The target is a sigma-54 modulation protein from Flavobacteriaceae, possibly a single domain of it. The site is a helix and the loop leading into it, together with the start of a second helix. The binder is a nanobody.

Target sequence: MIIEKNMKTNIQFVQMPTSETMKIYVQERLDKLFKKYDWIIRADVFFKKENDPKGKGKICDVELSLPGPKIYATSNAEKFEMAFKETLNDLEKQLKKRKQEMKPYI

Starting nanobody: EVQLVESGGGLVQAGGSLRLSCAASGFTFSDSYMGWYRQAPGKQRVVVAIISDTGSTYYANSVKGRFTISRDNAKNTVYLQMNSLKPEDTAVYYCARENYNNDYEPLSWGQGTQVTVSS

A model of the two together, with the target as the first chain:
């Protein structure tokens, strides 16, 4: 009923407990992205922790499978929500560029 | 001050139904994820259901198809409709304001309401 019903998204919590709340948060934002860029094939999301003397260490890596080369972004922040937002912003910049490259003319 | 006040608990026979309500105040309810948790005697508190600010839901496997979480943003209230109740559903049920920033604990809890399902 849960993750296996959305074949476009895979969310992993690397060496840490899963968060169902974070999965919902991520899925909703990815669904909006999928609607805006309907040519995205798949998203793979990874949440990781690192020891960080500067108070960060909440890492979000996202890989988007597209027609052509995949795109990837990563962020390291004080909170996982911040890391995900930053990563998603970076990916959308890359998606906008890829969309322009796919059009015959702008 | 954040307040979460549960109501609707009680004693019910197996196969019966109850509807829990949680009245919320002290935060922007319409922007918040809300959850229901339960704690049986001698057990850890575990998630039962979560609802996002836009209505997306999660249910624990043990309650899927029997329980429904819903929300009414005009009344700042989250609900848990519990159908086909079983003795193993006996627990204190807690309303929670969810936290997706640091991930594993809700920001706020209600006081809990007892649900007892007799066989």
């Amino acid at each position: 009923m849960i993750i296996e019903k959305n074949m476009k998204t895979n969310i992993q919590f690397v060496q840490m407990p899963t968060s169902e709340t974070m999965k919902i948060y991520v899925q909703e934002r990815l669904d909006k992205l999928f609607k805006k860029y309907d040519w995205i094939i798949r998203a793979d999301v990874f949440f990781k922790k690192e020891n960080d003397p500067k108070g960060k260490g909440k890492i979000c890596d996202v890989e988007l499978s597209l027609p052509g080369p995949k795109i990837y972004a990563t962020s390291n922040a004080e909170k996982f929500e911040m890391a995900f937002k930053e990563t998603l912003n970076d990916l959308e910049k890359q998606l906008k560029k890829r969309k322009q490259e796919m059009k015959p003319y702008i | 001050e954040v307040q979460l006040v549960e109501s609707g608990g009680g004693l019910v026979q197996a196969g019966g139904s109850l509807r829990l309500s949680c009245a919320a105040s002290g935060f922007t309810f319409s922007d918040s994820y809300m959850g229901w948790y339960r704690q049986a005697p001698g057990k850890q508190r575990v998630v039962v259901a979560i609802i996002s600010d836009t209505g997306s839901t999660y249910y624990a496997n043990s309650v899927k198809g029997r329980f429904t979480i819903s929300r009414d943003n005009a009344k700042n209230t989250v609900y848990l409709q519990m159908n086909s109740l079983k003795p193993e559903d006996t627990a204190v049920y807690y309303c929670a304001r969810e936290n997706y920033n640091n991930d594993y604990e809700p920001l706020s809890w209600g006081q809990g309401t007892q649900v007892t399902v007799s066989s």

Numbering runs sequentially along each chain, without an antibody scheme, and all substitutions are in the binder. Structures and outcomes alike are computed rather than measured, with each effect judged by comparing predicted interfaces.

## Mutant 1: position 101

The substitution p.Asn101Asp adds a charge to CDR3, where Asn101 touches target Lys79 and hydrogen-bonds to target Glu81. The modelled interaction is essentially unchanged, so the start remains the running best. Asp101 still meets Lys79 and bonds instead to the backbone of target Phe80, apparently an even trade.

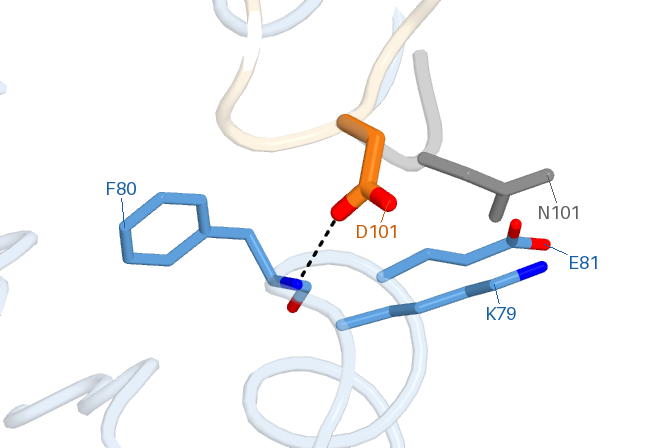
The substitution p.Asn101Asp, with the old side chain gray, the new one orange, and target Lys79, Phe80 and Glu81 blue. These views use one predicted model apiece and draw its polar contacts as dashes; the text follows the consensus of the predictions, so the two can differ.

## Mutant 2: position 33

In CDR1, p.Tyr33Asn replaces a tyrosine that lies against target Thr21, Ile24 and Tyr25 and hydrogen-bonds to target Glu28. The modelled interaction gets much weaker. No reliable binding arrangement emerges, perhaps because a small amide cannot cover this helix face.

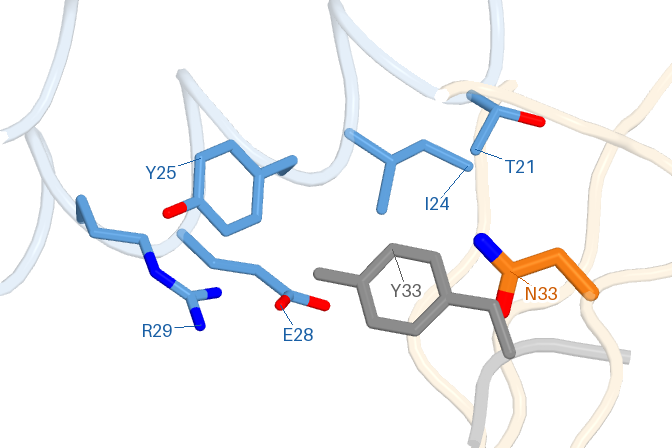
Shown is p.Tyr33Asn with target Thr21, Ile24, Tyr25 and Glu28.

## Mutant 3: position 58

Tyr58 in CDR2 rests against target Glu20. With p.Tyr58Pro, the modelled interaction weakens sharply. The binder's placement becomes uncertain; proline removes the aromatic ring and may distort the backbone.

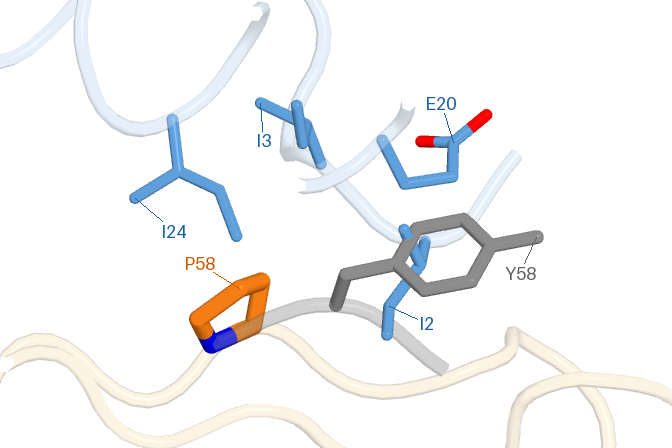
Target Glu20 and Ile24 appear with p.Tyr58Pro.

## Mutant 4: position 98

In CDR3, p.Glu98Phe replaces an acid that touches and hydrogen-bonds to target Thr21. A weaker modelled interaction results. The new contacts are uncertain, but the rigid ring may be too bulky here.

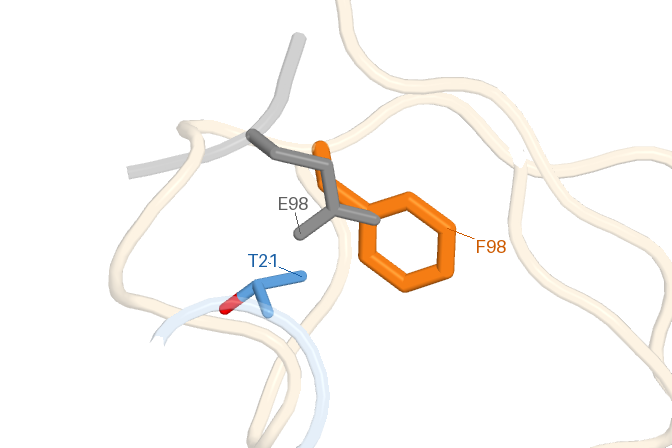
Shown is p.Glu98Phe with target Thr21.

## Mutant 5: position 58

The substitution p.Tyr58His puts a smaller, more polar ring where tyrosine meets target Glu20. The modelled interaction becomes far weaker, with no dependable contacts to explain why.

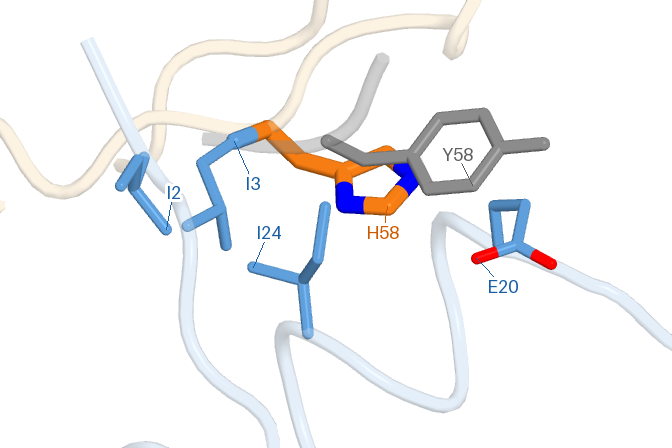
Target Glu20 and Ile24 appear with p.Tyr58His.

## Mutant 6: position 33

With p.Tyr33Arg, a flexible cation replaces the tyrosine contacting target Thr21, Ile24, Tyr25 and Glu28. This greatly weakens the modelled interaction. The binder has no settled position, suggesting that a charge complementary to Glu28 cannot replace the ring's fit.

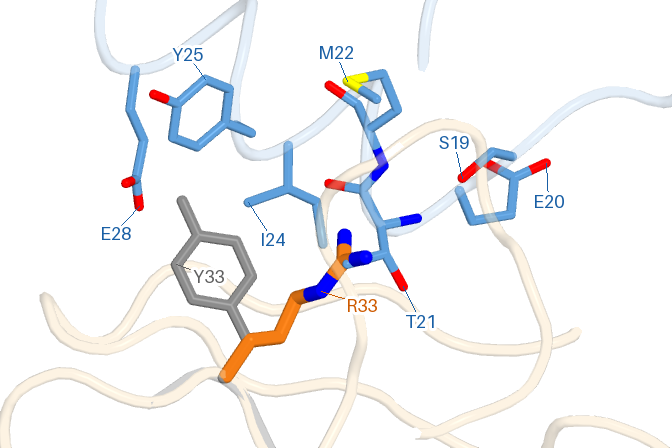
Overlaid on the earlier pose, p.Tyr33Arg appears with target Thr21, Ile24, Tyr25 and Glu28.

## Mutant 7: positions 58, 103 and 104

This mutant combines p.Tyr58Asp, p.Asp103Ser and p.Tyr104Asn. Tyr58 meets target Glu20, while in CDR3 Asp103 grazes target Ser19 and Phe80, and Tyr104 touches target Pro17 and Ser19 and bonds to the Pro17 backbone. The modelled interaction is much weaker. Asp58 might repel Glu20, but the geometry is unreliable and the effects cannot be separated.

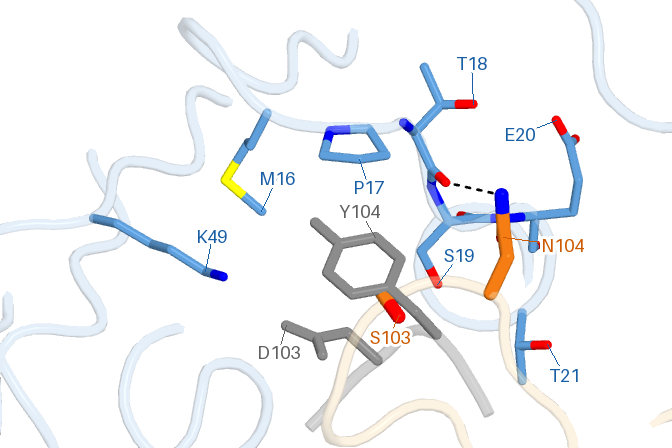
Shown are p.Tyr104Asn and p.Asp103Ser with target Pro17, Thr18 and Ser19.

## Mutant 8: positions 58, 101 and 104

Here p.Tyr58Ala, p.Asn101Glu and p.Tyr104Asp alter residues touching target Glu20, Lys79 and Glu81, and Pro17 and Ser19, respectively. Together they make the modelled interaction far weaker. No trustworthy complex is predicted, possibly because two aromatic surfaces vanish while acids accumulate near target glutamates.

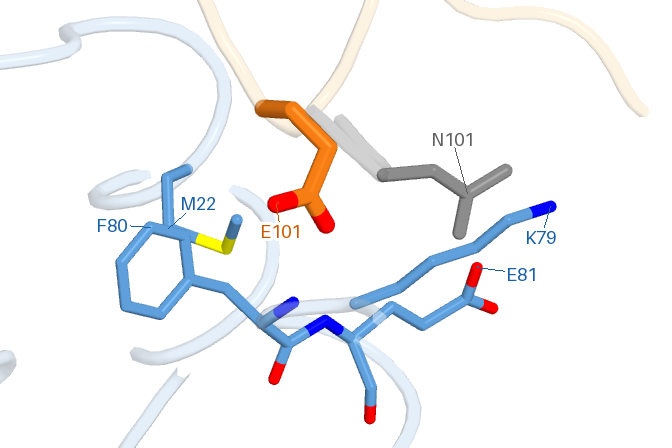
Overlaid on the earlier pose, p.Asn101Glu appears with target Lys79, Phe80 and Glu81.

## Mutant 9: positions 54, 56 and 100

The substitutions are p.Thr54Ser, p.Ser56Trp and p.Tyr100Phe. Thr54 and Ser56 in CDR2 hydrogen-bond to target Glu28, and Tyr100 in CDR3 contacts target Thr21, Tyr25 and Glu81. The modelled interaction weakens greatly, and the docking is uncertain. Crowding of Glu28 by tryptophan is plausible, though not tested alone.

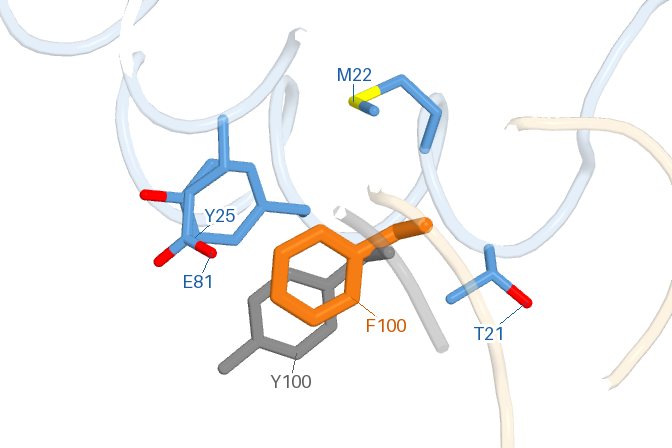
Target Thr21, Tyr25 and Glu81 appear with p.Tyr100Phe.

## Mutant 10: position 53

In CDR2, p.Asp53Gly removes a negative charge near target Glu28. The modelled interaction stays about level, and Asp53 is retained. Glycine makes no lasting contact; the repulsion may be minor, or its relief offset by added flexibility.

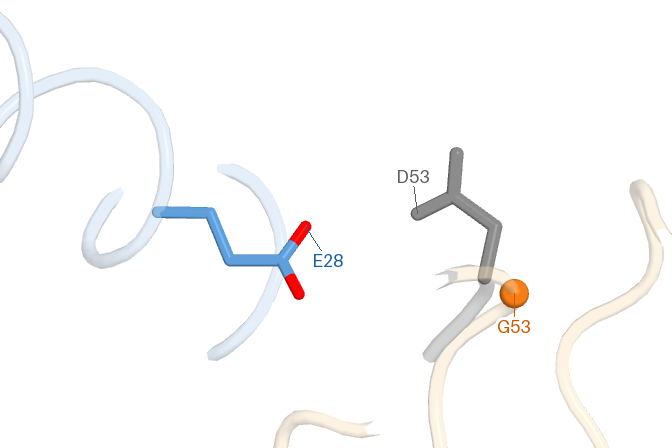
Shown is p.Asp53Gly with target Glu28.

## Mutant 11: positions 33, 58 and 104

Together, p.Tyr33Ser, p.Tyr58Ser and p.Tyr104Asp remove rings lying along the target from Pro17 to Glu28. A much weaker modelled interaction follows. The binder cannot be placed reliably, probably because small polar groups leave too little contact surface.

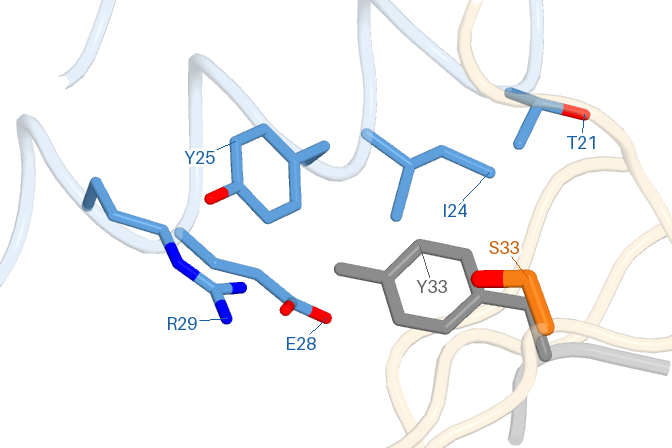
Target Thr21, Ile24, Tyr25 and Glu28 appear with p.Tyr33Ser.

## Mutant 12: position 100

The substitution p.Tyr100Ile exchanges the ring against target Thr21, Tyr25 and Glu81 for a branched hydrocarbon. The modelled interaction gets stronger, and this mutant becomes the running best. Ile100 keeps the same partners, so its compact shape may simply fit better. Binder Glu98 loses its packing against Thr21 but keeps the hydrogen bond.

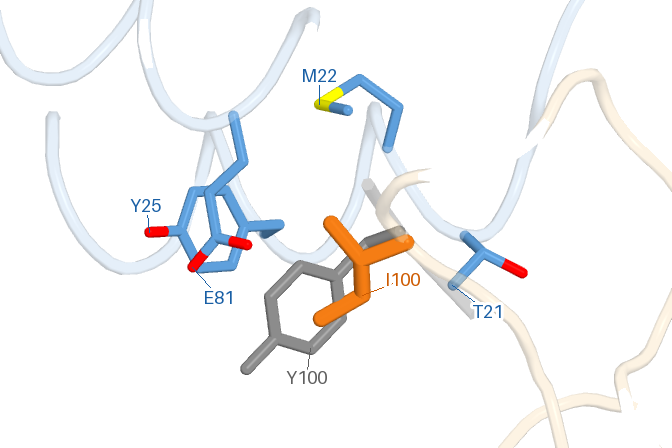
Shown is p.Tyr100Ile with target Thr21, Met22, Tyr25 and Glu81.

## Mutant 13: positions 33, 58 and 101

Next come p.Tyr33Leu, p.Tyr58Thr and p.Asn101Asp. Tyr33 covers target Thr21, Ile24 and Tyr25, Tyr58 now touches target Glu20 and Ile24, and Asn101 meets target Lys79 and Glu81. The modelled interaction is far weaker than in the running best.

The binder shifts, with Leu33 reaching only Tyr25 and Thr58 only Ile24. Asp101 bonds to the backbone of target Phe80 and Glu81, and binder Asp53 gains a salt bridge to target Arg29. These polar gains apparently cannot repay the lost packing.

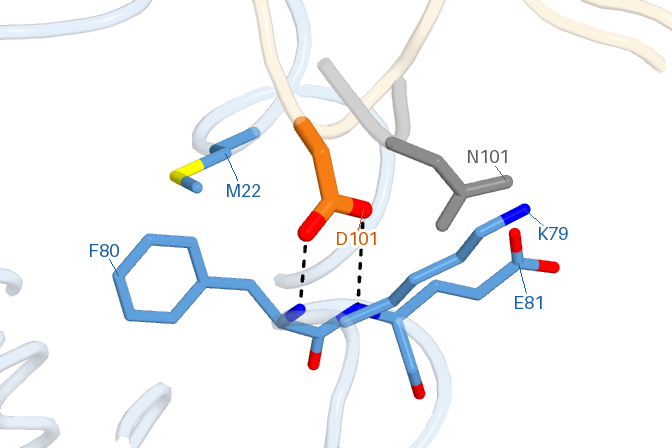
Target Lys79, Phe80 and Glu81 appear with p.Asn101Asp.

## Mutant 14: position 98

With p.Glu98Leu, a nonpolar side chain replaces the acid bonded to target Thr21. The modelled interaction strengthens, so Leu98 joins Ile100 in the running best.

Leu98 nestles against Thr21. The backbones of binder Asn99 and Ile100 gain hydrogen bonds to that threonine, and Ile100 also bonds backbone to backbone with target Met22, although contacts at binder positions 58, 101 and 104 are trimmed. Leucine, uncharged and less bulky than phenylalanine, may let CDR3 settle closer.

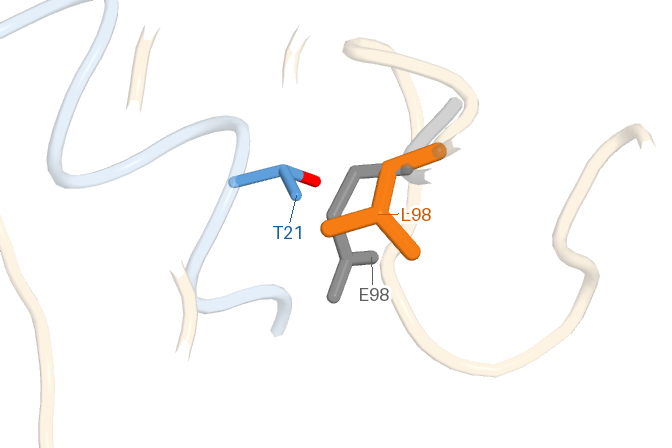
Shown is p.Glu98Leu with target Thr21.

## Mutant 15: position 53

The substitution p.Asp53His replaces the acid near target Glu28 with a ring. It leaves the modelled interaction much weaker. His53 only brushes target Glu28 and Arg29, and despite gains elsewhere, the backbone bonds from binder Asn99 and Ile100 disappear. Since glycine is tolerated in mutant 10, added bulk is a likelier cause than lost charge.

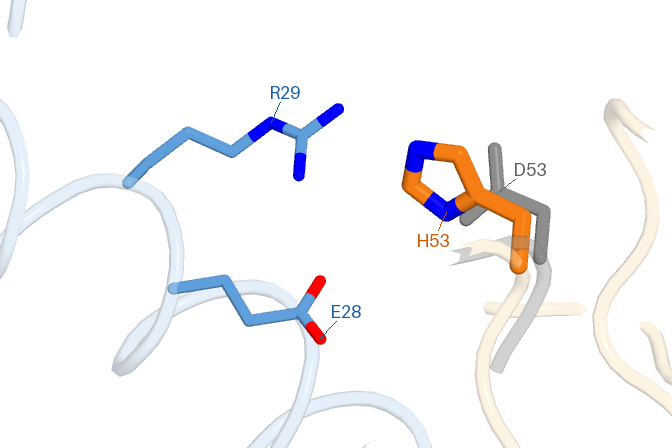
Target Glu28 and Arg29 appear with p.Asp53His.

## Mutant 16: position 52

Ser52 in CDR2 hydrogen-bonds to target Glu28. Under p.Ser52Phe, the modelled interaction weakens severely. No convincing arrangement remains; phenylalanine lacks the hydroxyl and probably crowds the helix.

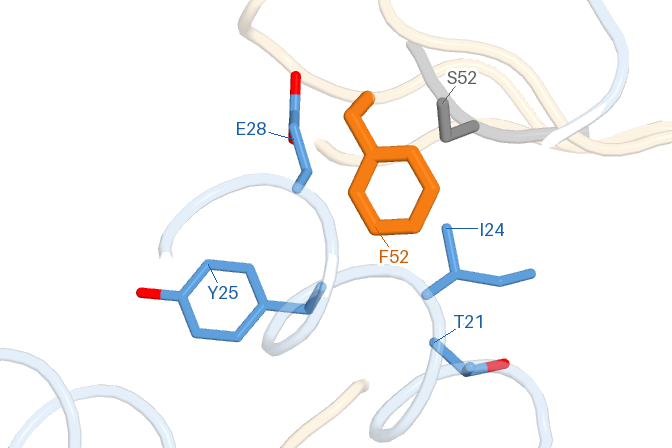
Shown is p.Ser52Phe with target Ile24, Tyr25 and Glu28.

## Mutant 17: position 33

Now p.Tyr33Leu comes alone, replacing a ring that here touches target Thr21 and Ile24. The modelled interaction gets far weaker. The binder's position is uncertain, and hydrophobicity alone seems insufficient at this spot.

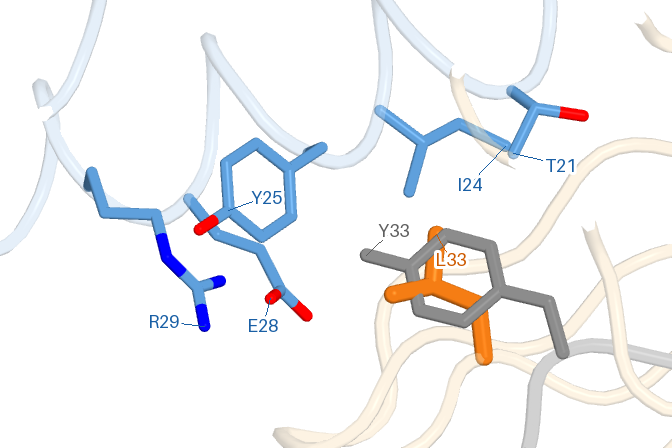
Target Thr21, Ile24 and Tyr25 appear with p.Tyr33Leu.

## Mutant 18: positions 58, 101 and 104

This mutant carries p.Tyr58His, p.Asn101Asp and p.Tyr104Arg. Beforehand, Tyr58 touches target Glu20, Asn101 bonds to the backbone of target Phe80 and Glu81, and Tyr104 leans on target Pro17. The modelled interaction grows stronger, and all three enter the running best.

His58 keeps the Glu20 contact. Asp101 retains the backbone bonds and adds contact with target Lys79 and Phe80, despite the nearby charge of Glu81. Arg104 stays against Pro17 and bonds to the backbone of target Thr18. These additions may explain the gain, but no single substitution earns the credit. The contrast with mutants 1 and 5 suggests that context matters.

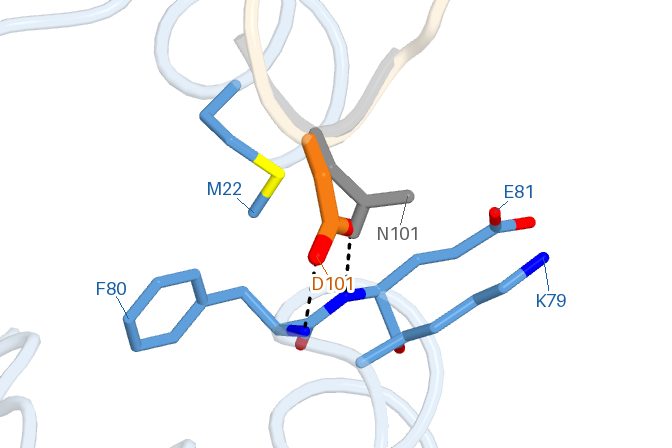
Shown is p.Asn101Asp with target Met22, Lys79, Phe80 and Glu81.

## Mutant 19: positions 33, 52 and 103

The substitutions are p.Tyr33Phe, p.Ser52Asn and p.Asp103Glu. Tyr33 covers target Thr21, Ile24 and Tyr25, and Ser52 bonds to target Glu28. Asp103 touches target Ser19 and Thr21 and hydrogen-bonds with target Ser19 and Glu20. The modelled interaction ends up much weaker. No reliable complex shows which change matters, but even chemically similar replacements may upset a close fit.

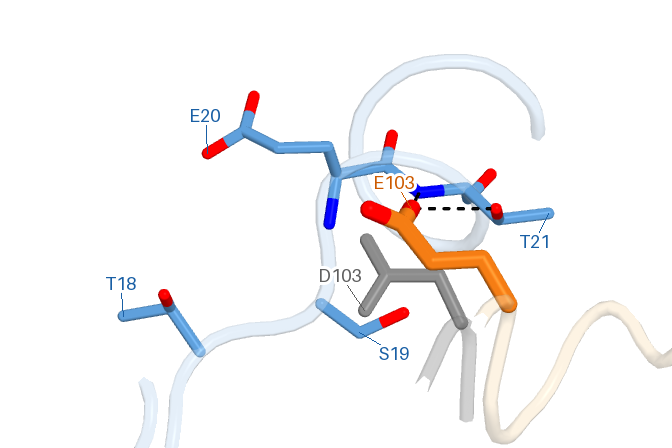
Target Ser19, Glu20 and Thr21 appear with p.Asp103Glu.

## What this target wants

The overall best is mutant 18, carrying p.Tyr58His, p.Glu98Leu, p.Tyr100Ile, p.Asn101Asp and p.Tyr104Arg. Its interface is confidently predicted, and its modelled interaction is far stronger than that of the start.

Final nanobody: EVQLVESGGGLVQAGGSLRLSCAASGFTFSDSYMGWYRQAPGKQRVVVAIISDTGSTHYANSVKGRFTISRDNAKNTVYLQMNSLKPEDTAVYYCARLNIDNDREPLSWGQGTQVTVSS

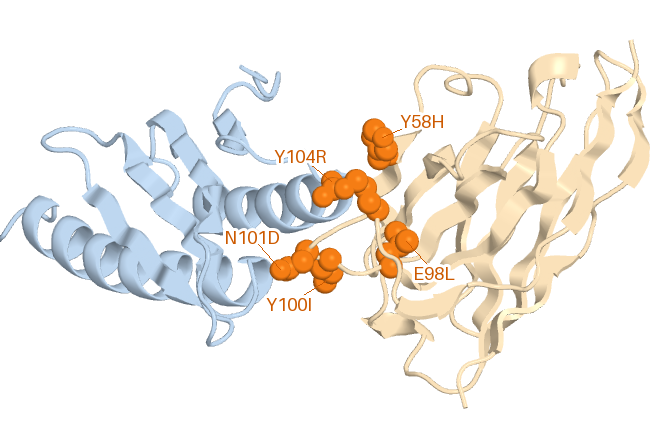
The whole final complex, with the target pale blue, the binder pale orange, and side chains differing from the start as orange spheres.

The predictions favor tyrosine at binder position 33, across target Thr21, Ile24 and Tyr25, and branched aliphatic residues at 98 and 100, where the CDR3 backbone can reach target Thr21 and Met22. Around target Glu28, they favor keeping small hydroxyl side chains at binder positions 52, 54 and 56, though only 52 is tested alone.

At the edges, they favor binder His58, Asp101 and Arg104 as a set, with Asp103 retained beside target Ser19. They disfavor replacing Tyr33, putting bulky rings at 52, 53 or 98, introducing proline or histidine alone at 58 in the starting design, and trading several interface tyrosines for small or acidic residues.